Mutational analysis of a nanobody against a Raineyella SnoaL-like domain-containing protein

The target is a SnoaL-like domain-containing protein from Raineyella, possibly one domain of it: MDISGDLSALFETYSTLLAEGDLDHLARLYVYPAMVIAPHARLVVADQDQTRRFFAGSLKGYAEKGIVASQPAVTWSDQPGRGVAAAYVTFTNLDAEGREVNQEHYCYQLVQIDGWWKIATITPLLA

The starting binder is a nanobody, numbered sequentially along its chain: QVQLVESGGGLVQAGGSLRLSCAASGSLSSNSVMGWYRQAPGKERELVAAIQSGGDFTYYADSVKGRFTISRDNAKNTVYLQMNSLKPEDTAVYYCAAFDFIWGEVYWGQGTQVTVSS

Backbone model:
Amino acid sequence: MDISGDLSALFETYSTLLAEGDLDHLARLYVYPAMVIAPHARLVVADQDQTRRFFAGSLKGYAEKGIVASQPAVTWSDQPGRGVAAAYVTFTNLDAEGREVNQEHYCYQLVQIDGWWKIATITPLLA
Amino acid sequence: QVQLVESGGGLVQAGGSLRLSCAASGSLSSNSVMGWYRQAPGKERELVAAIQSGGDFTYYADSVKGRFTISRDNAKNTVYLQMNSLKPEDTAVYYCAAFDFIWGEVYWGQGTQVTVSS
């Protein structure tokens, strides 16, 4: 069974919920606590309210840049054990004419809870 | 291009207070996160506090919770760090930084020295 298909479905759902502004359901795609890990930061995200607040700011940032949609691509994935996964995901951000504005790149660690894949760790891949 | 300029550092007695300011020139998106890092001699740079420019997200390192407060003034394009109950262990160069998840950009200020004497 191909983990890449399951994770692609998760990130398609992620992008749809974000574009619709459905931040309540978007926040449910995470397990809590979750963690943002970057070279200069290790941030604990304690609950759904923190996730909703962050993505409310993200929607404003997208609107400022004319971004109305995002297309995810799982460019690498692995399942090193039952119920745990890792993925690299590229999001292509699109304007209202469907033209690429930019891309975002992330590495994720995920866990399976009651049959559902959820995001546990997020690493933004920066230039 | 965004440039970050810190001010407000200095020498203070233990138990005292300082307020750091970081003025940003240029536009940061609403999803960007601005924060304060510190680096003491011989130590790694560590995140102290962070705030999202357009939302309500905040973060504090455990070592400063209850003592430091981060805030922003969007009209002045400025982020503040109110540092109360200062300890000698808070002595460091404090750097302002901005991180934009949409564009994958990181910007750093030049740093301001904070020295807390016993």
């Amino acid at each position: 069974m191909d983990i890449s298909g399951d994770l692609s479905a998760l990130f398609e759902t992620y992008s749809t919920l974000l574009a619709e502004g459905d931040l309540d359901h978007l926040a449910r795609l995470y397990v809590y606590p979750a963690m943002v890990i970057a070279p200069h930061a290790r941030l604990v995200v304690a609950d759904q309210d923190q996730t909703r607040r962050f993505f409310a700011g993200s929607l404003k940032g997208y609107a400022e840049k004319g971004i109305v949609a995002s297309q995810p691509a799982v460019t690498w994935s692995d399942q090193p054990g039952r119920g745990v996964a890792a993925a690299y995901v590229t999001f292509t951000n699109l304007d209202a004419e469907g033209r690429e504005v930019n891309q975002e790149h992330y590495c994720y660690q995920l866990v399976q809870i009651d049959g559902w894949w959820k995001i546990a760790t997020i690493t933004p891949l920066l230039a | 291009q965004v440039q970050l300029v810190e001010s407000g550092g200095g020498l203070v007695q233990a138990g005292g207070s300082l307020r750091l300011s970081c003025a940003a020139s240029g536009s940061l998106s609403s999803n960007s996160v601005m924060g304060w890092y510190r680096q003491a001699p011989g130590k790694e740079r560590e995140l102290v506090a962070a705030i999202q420019s357009g939302g309500d997200f905040t973060y504090y390192a455990d070592s400063v919770k209850g003592r430091f407060t981060i805030s922003r003034d969007n009209a002045k394009n400025t982020v503040y760090l109110q540092m109360n109950s200062l300890k000698p262990e808070d002595t460091a160069v404090y750097y302002c930084a901005a991180f934009d998840f949409i564009w994958g950009e990181v910007y750093w200020g030049q740093g301001t020295q904070v020295t807390v004497s016993s």

All structures and effects on binding reported here come from computation, not experiment.

1. If we introduce G to E at position 54, in CDR2, we see looser predicted binding. The glycine only grazes target G57 and K60. Glutamate packs against K60 but brings its negative charge close to target E64, and this repulsion may outweigh the added contact. The starting design remains the reference, the best design so far.

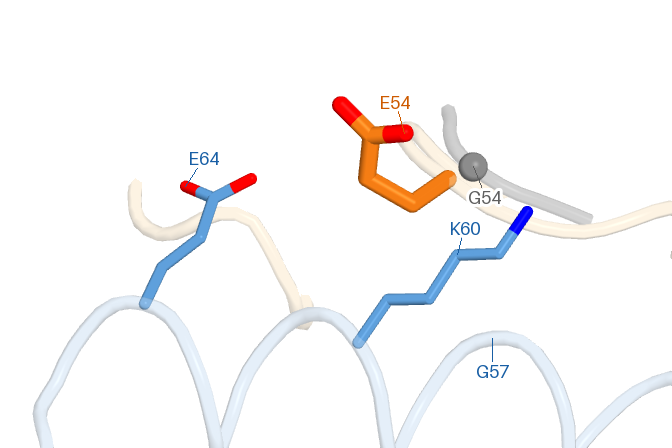
G to E at position 54 near target G57, K60 and E64, with the old side chain gray, the new one orange and target residues blue. Here and below, any dashes link polar atoms that lie close in one sampled model; a bond that most other predictions lack is treated as absent in the text.

2. When Q to I is applied at position 52, in CDR2, predicted binding weakens sharply. The glutamine hydrogen-bonds to the backbone of target F54 and packs against F54 and G57. Isoleucine's side chain cannot form that bond, which may be why the variant has no reliable modelled placement.

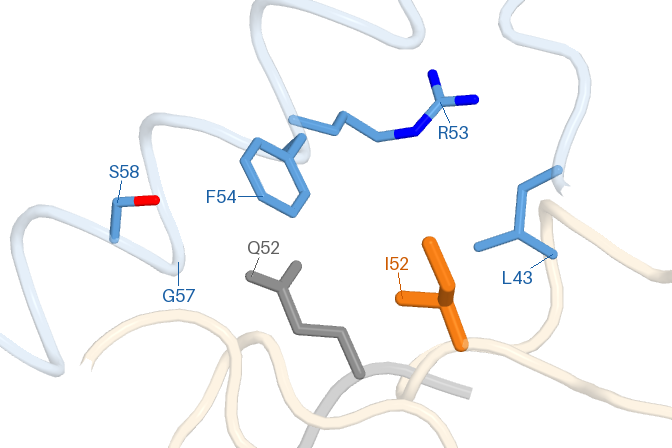
Q to I at position 52 near target R53, F54 and G57.

3. Bearing D to H at position 56, Y to N at 59, I to N at 102 and G to V at 104, the binder is predicted to bind far less strongly. In the reference, D56 rests on target R53, Y59 on target L43, and I102 on target Y62 and N102, while G104 skims the target's C-terminus. No dependable complex emerges, and the responsible mutation cannot be identified.

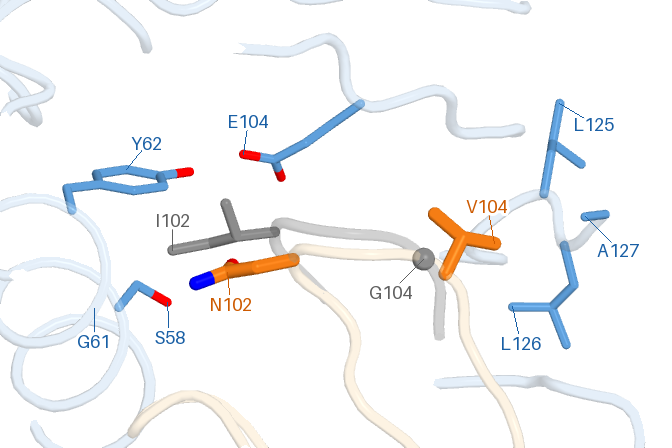
I to N at position 102 and G to V at 104 near target Y62, E104 and L126.

4. Predicted binding after W to F at position 103, in CDR3, is better than that of the reference. Phenylalanine keeps tryptophan's packing on target N102 and adds target K65, although binder F99 loses target L126. The smaller ring may fit more easily against the lysine's aliphatic stem. This variant becomes the reference.

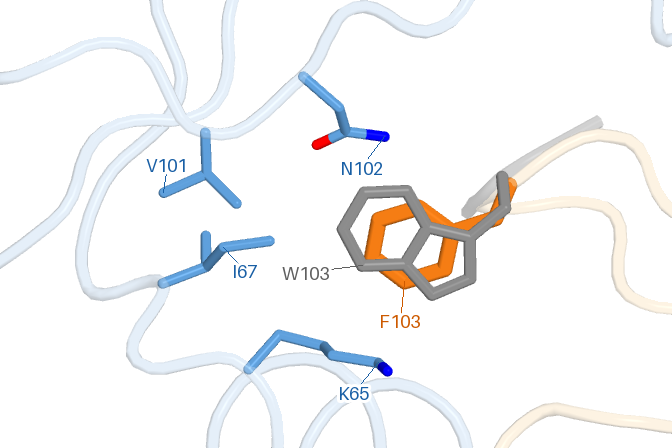
W to F at position 103 near target K65 and N102.

5. With S to G at position 30, N to Y at 31, Q to Y at 52 and F to Q at 103, the binder ends up binding far worse in the prediction. Binder S30, N31 and Q52 hydrogen-bond to target E64, S58 and F54, respectively, so three polar anchors change along with the ring at 103. The variant cannot be placed with confidence, and these effects cannot be separated.

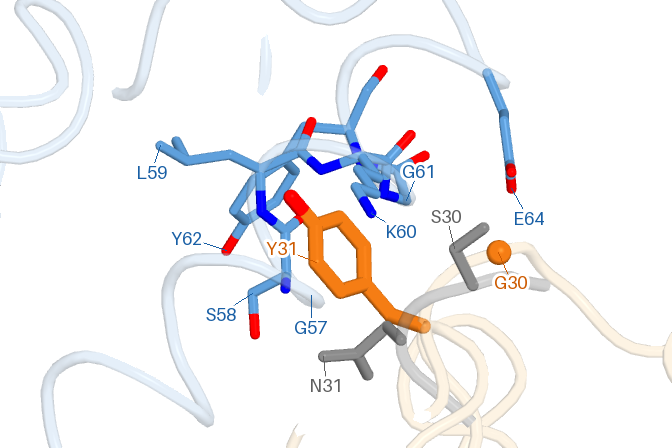
S to G at position 30 and N to Y at 31, overlaid on the reference pose near target S58, K60 and E64.

6. For G to S at position 54, the expected result is much worse binding. In the current reference, the glycine backbone hydrogen-bonds to target K60. Serine bonds instead to the backbone of target G57, and binder S30 loses its backbone bond to target E64. Since serine and glutamate both fare poorly, this turn may need glycine's conformational freedom.

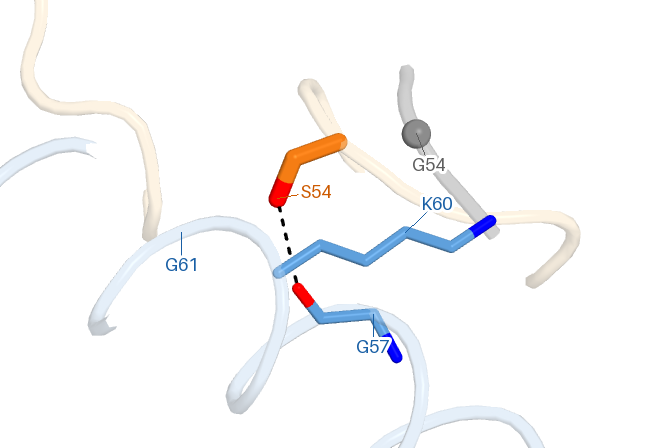
G to S at position 54 near target G57 and K60.

7. If we introduce N to Y at position 31, Y to E at 59, F to W at 101 and F to P at 103, predicted binding becomes much looser. The original residues meet target S58, L43, P124 with L126, and K65 with N102, respectively. No credible arrangement is found. A charge beside leucine or a proline constraining CDR3 could contribute, but neither is tested alone.

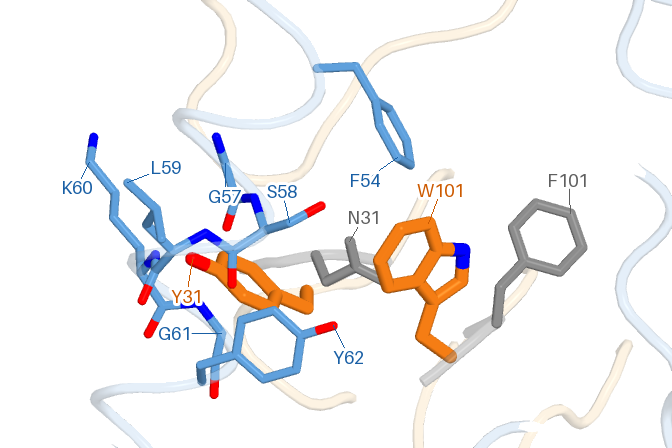
N to Y at position 31 and F to W at 101, overlaid on the reference pose near target F54, S58 and Y62.

8. When S to N at position 53, F to G at 99, I to F at 102 and V to L at 106 are applied, binding is expected to weaken. Positions 53 and 99 make no lasting contact before or after. The binder shifts: residue 102 loses target Y62, E104 and its backbone bond to target N102, while residue 106 moves from target L126 to H40. Binder F101 and F103 also lose packing, suggesting that CDR3 as a whole sits less well.

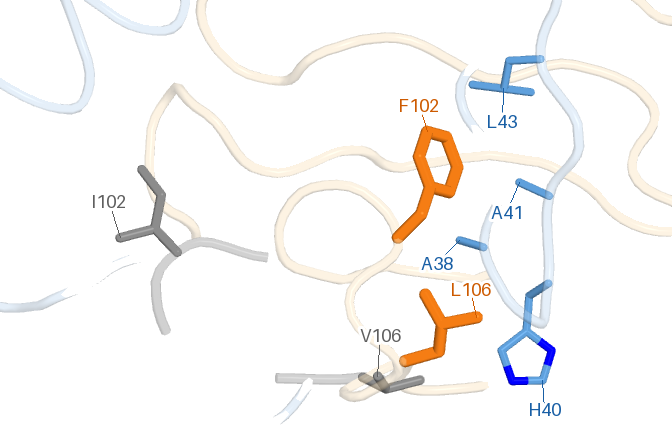
I to F at position 102 and V to L at 106 near target A38, H40 and L43, with the old binder overlaid on the new pose.

9. Bearing F to L at position 57, Y to F at 59, F to R at 99 and I to V at 102, the binder has far lower predicted affinity. The mutations remove the ring resting on target F54, alter residues meeting target L43 and Y62, and add a charge to CDR3. Three are conservative, yet the combination yields no trustworthy complex.

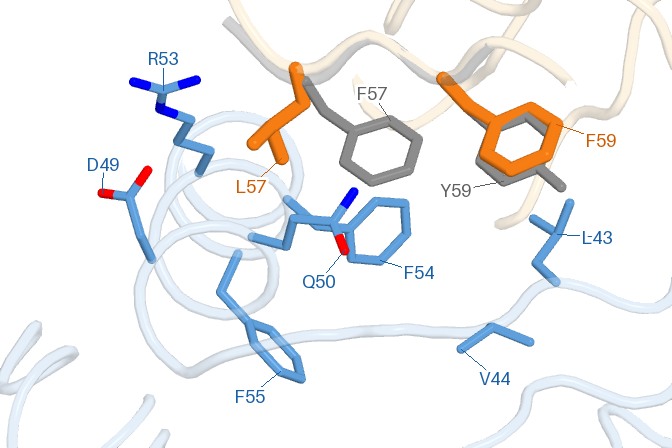
F to L at position 57 and Y to F at 59, overlaid on the reference pose near target L43, R53 and F54.

10. Predicted binding after V to L at position 106, in CDR3, is far worse than that of the reference. Valine packs on target L126, whereas the leucine variant has no convincing placement. Valine's compact, branched shape may support the loop. The same mutation accompanies a smaller loss in step 8, so its effect appears to depend on context.

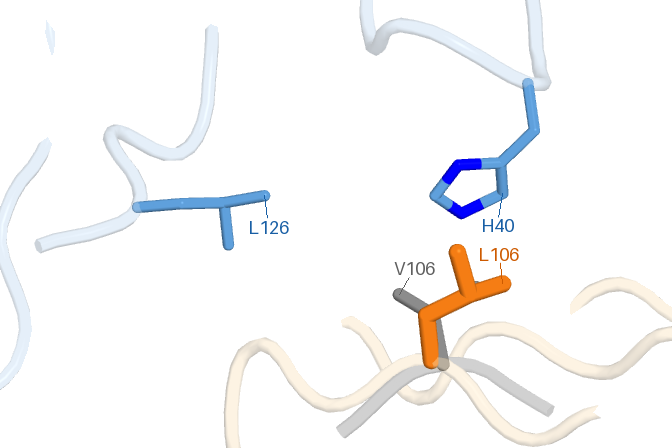
V to L at position 106 near target H40 and L126.

11. As for N to R at position 31, in CDR1, the binder is modelled to bind far worse. Asparagine hydrogen-bonds to target S58. Arginine reaches further, bonding to target Y62 and Y106 and forming a salt bridge with target E104. However, binder S30 loses its packing on target K60 and both bonds to target E64. The long side chain may gain its contacts at the cost of displacing CDR1.

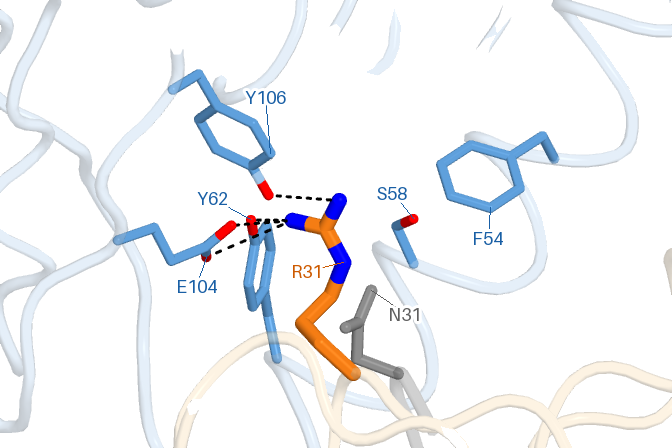
N to R at position 31 near target S58, Y62, E104 and Y106, with the old binder overlaid on the new pose.

12. For S to T at position 29, G to F at 55, F to W at 101 and F to I at 103, the prediction is much worse binding. The binder shifts, and its F55 and W101 both pack around target L43 and F54. T29 remains peripheral, and I103 keeps target K65 but not N102. Binder S30 again loses target K60 and E64, a loss that the extra hydrophobic packing apparently does not offset.

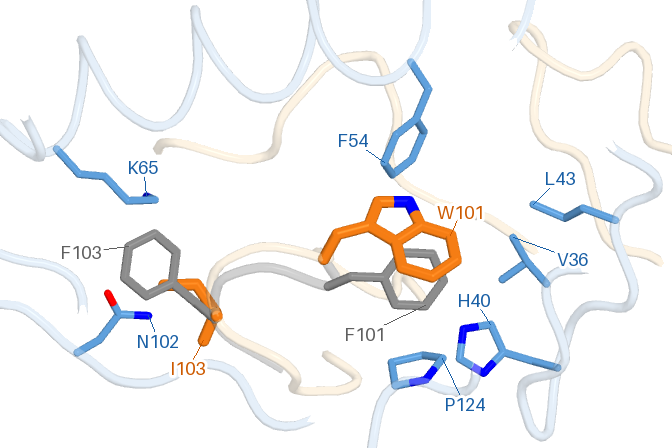
F to W at position 101 and F to I at 103 near target V36, F54, K65 and P124.

13. If we introduce N to I at position 31, we see much looser predicted binding. Isoleucine cannot reproduce asparagine's hydrogen bond to target S58, and the complex is not reliably modelled. Together with the tyrosine and arginine variants, this suggests that the position favors a short polar side chain.

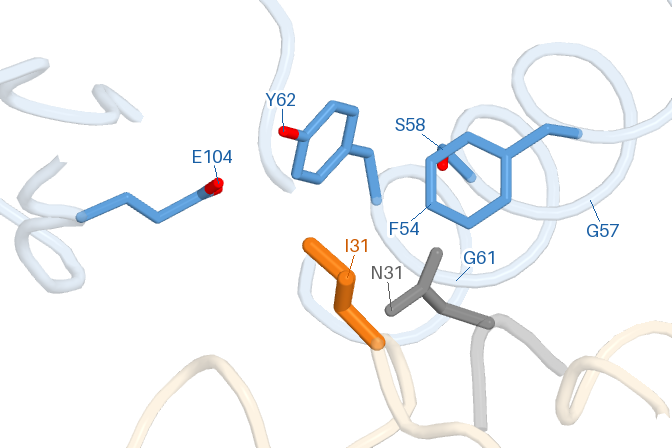
N to I at position 31 near target S58, G61 and Y62.

14. When Q to Y is applied at position 52, predicted binding weakens greatly. Tyrosine keeps the bond to the target F54 backbone but loses target G57. Binder D56 gains a salt bridge with target R53, while binder L47 leaves target L43 and binder G54 loses its bond to target K60. With isoleucine also disfavored, the site appears to need glutamine's slender shape as well as its polarity.

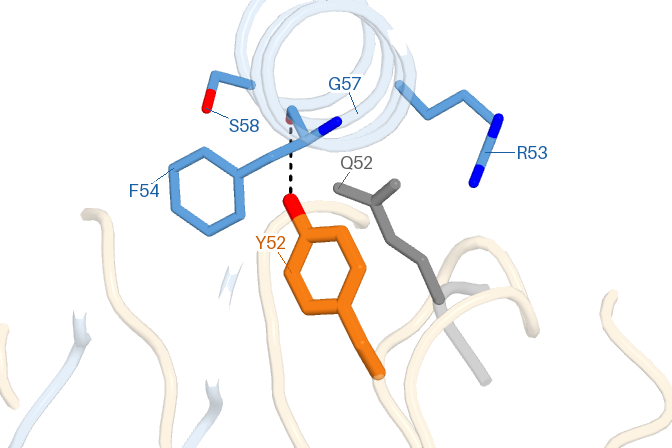
Q to Y at position 52 near target R53, F54 and G57.

15. Bearing Y to V at position 59, in CDR2, the binder is predicted to bind with about unchanged strength. Tyrosine packs on target L43, whereas valine only brushes L43, V44 and Q50. The ring therefore seems to contribute little. The reference retains tyrosine.

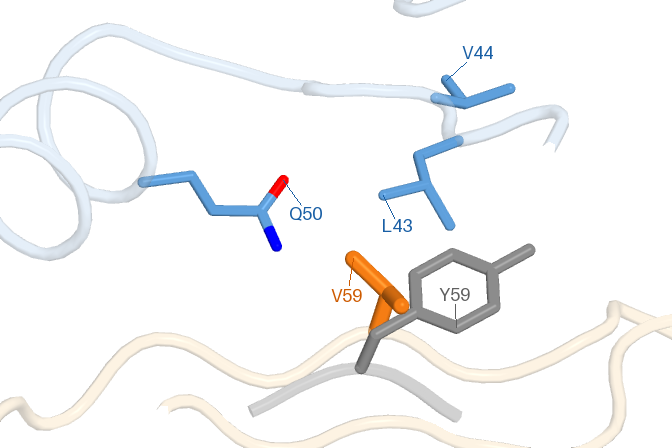
Y to V at position 59 near target L43, V44 and Q50.

16. Predicted binding after I to M at position 102, in CDR3, is worse than that of the reference. Methionine keeps target Y62 and the backbone bond to target N102, and exchanges target E104 for K65 and I67. Binder N31 loses its bond to target S58, but the contacts do not clearly explain the decline.

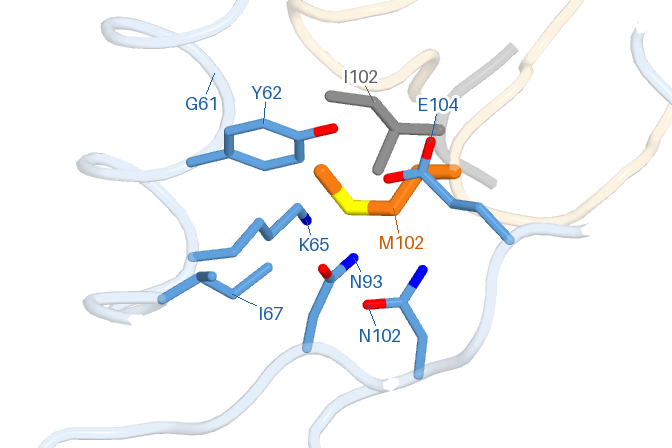
I to M at position 102 near target Y62, K65, I67 and N102.

17. With S to P at position 29, N to D at 31, V to F at 33 and I to G at 102, the binder ends up with better predicted binding. Position 29 remains peripheral. D31 exchanges target S58 for packing on G61 and a salt bridge with K65, and F33 packs on target F54, which valine only grazes. G102 gives up isoleucine's contacts, while binder F101 loses target L126 but gains V36, Y106 and I122. Glycine may let this ring settle deeper, although no mutation can be credited individually. All four are retained.

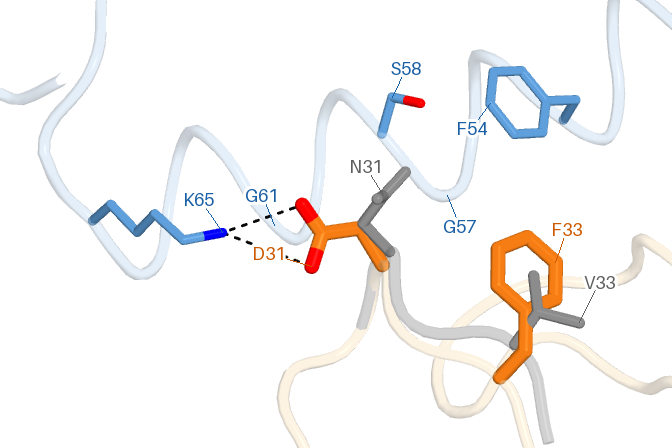
N to D at position 31 and V to F at 33 near target F54, G61 and K65.

The best design combines steps 4 and 17. It is predicted to bind far better than the starting nanobody, with moderate confidence in the modelled interface.

Its sequence is: QVQLVESGGGLVQAGGSLRLSCAASGSLPSDSFMGWYRQAPGKERELVAAIQSGGDFTYYADSVKGRFTISRDNAKNTVYLQMNSLKPEDTAVYYCAAFDFGFGEVYWGQGTQVTVSS

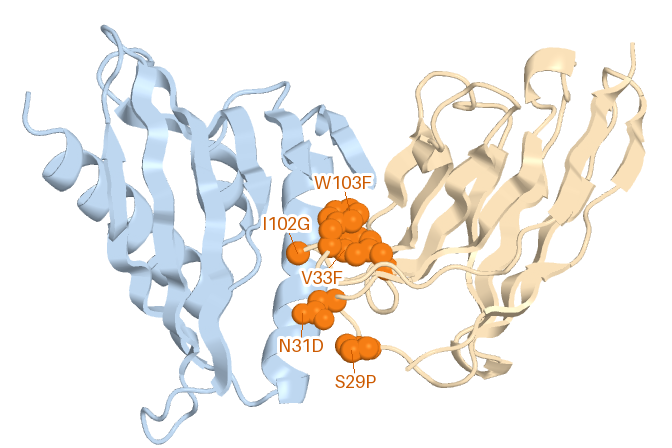
The final complex, with the target pale blue, the binder pale orange and side chains that differ from the start as orange spheres.

Against this target, the predictions favor small or slender residues along the helix running from F54 to K65. Binder S30 bonds to target E64, D31 pairs with K65, Q52 bonds to the F54 backbone, and G54 bonds to K60. Aromatic rings suit the adjoining hydrophobic surface: binder F33, F57 and F101 surround target F54, and F101 also covers target V36, Y106, I122 and P124. Binder F103, Y37 and V106 gather at target H40, while binder L47 and Y59 cover target L43, with position 59 tolerating valine.

The predictions disfavor bulky residues at binder position 31, replacement of Q52 or G54, and leucine at 106. Additional contacts do not help in the variants that lose the hydrogen bonds from binder S30 to target E64.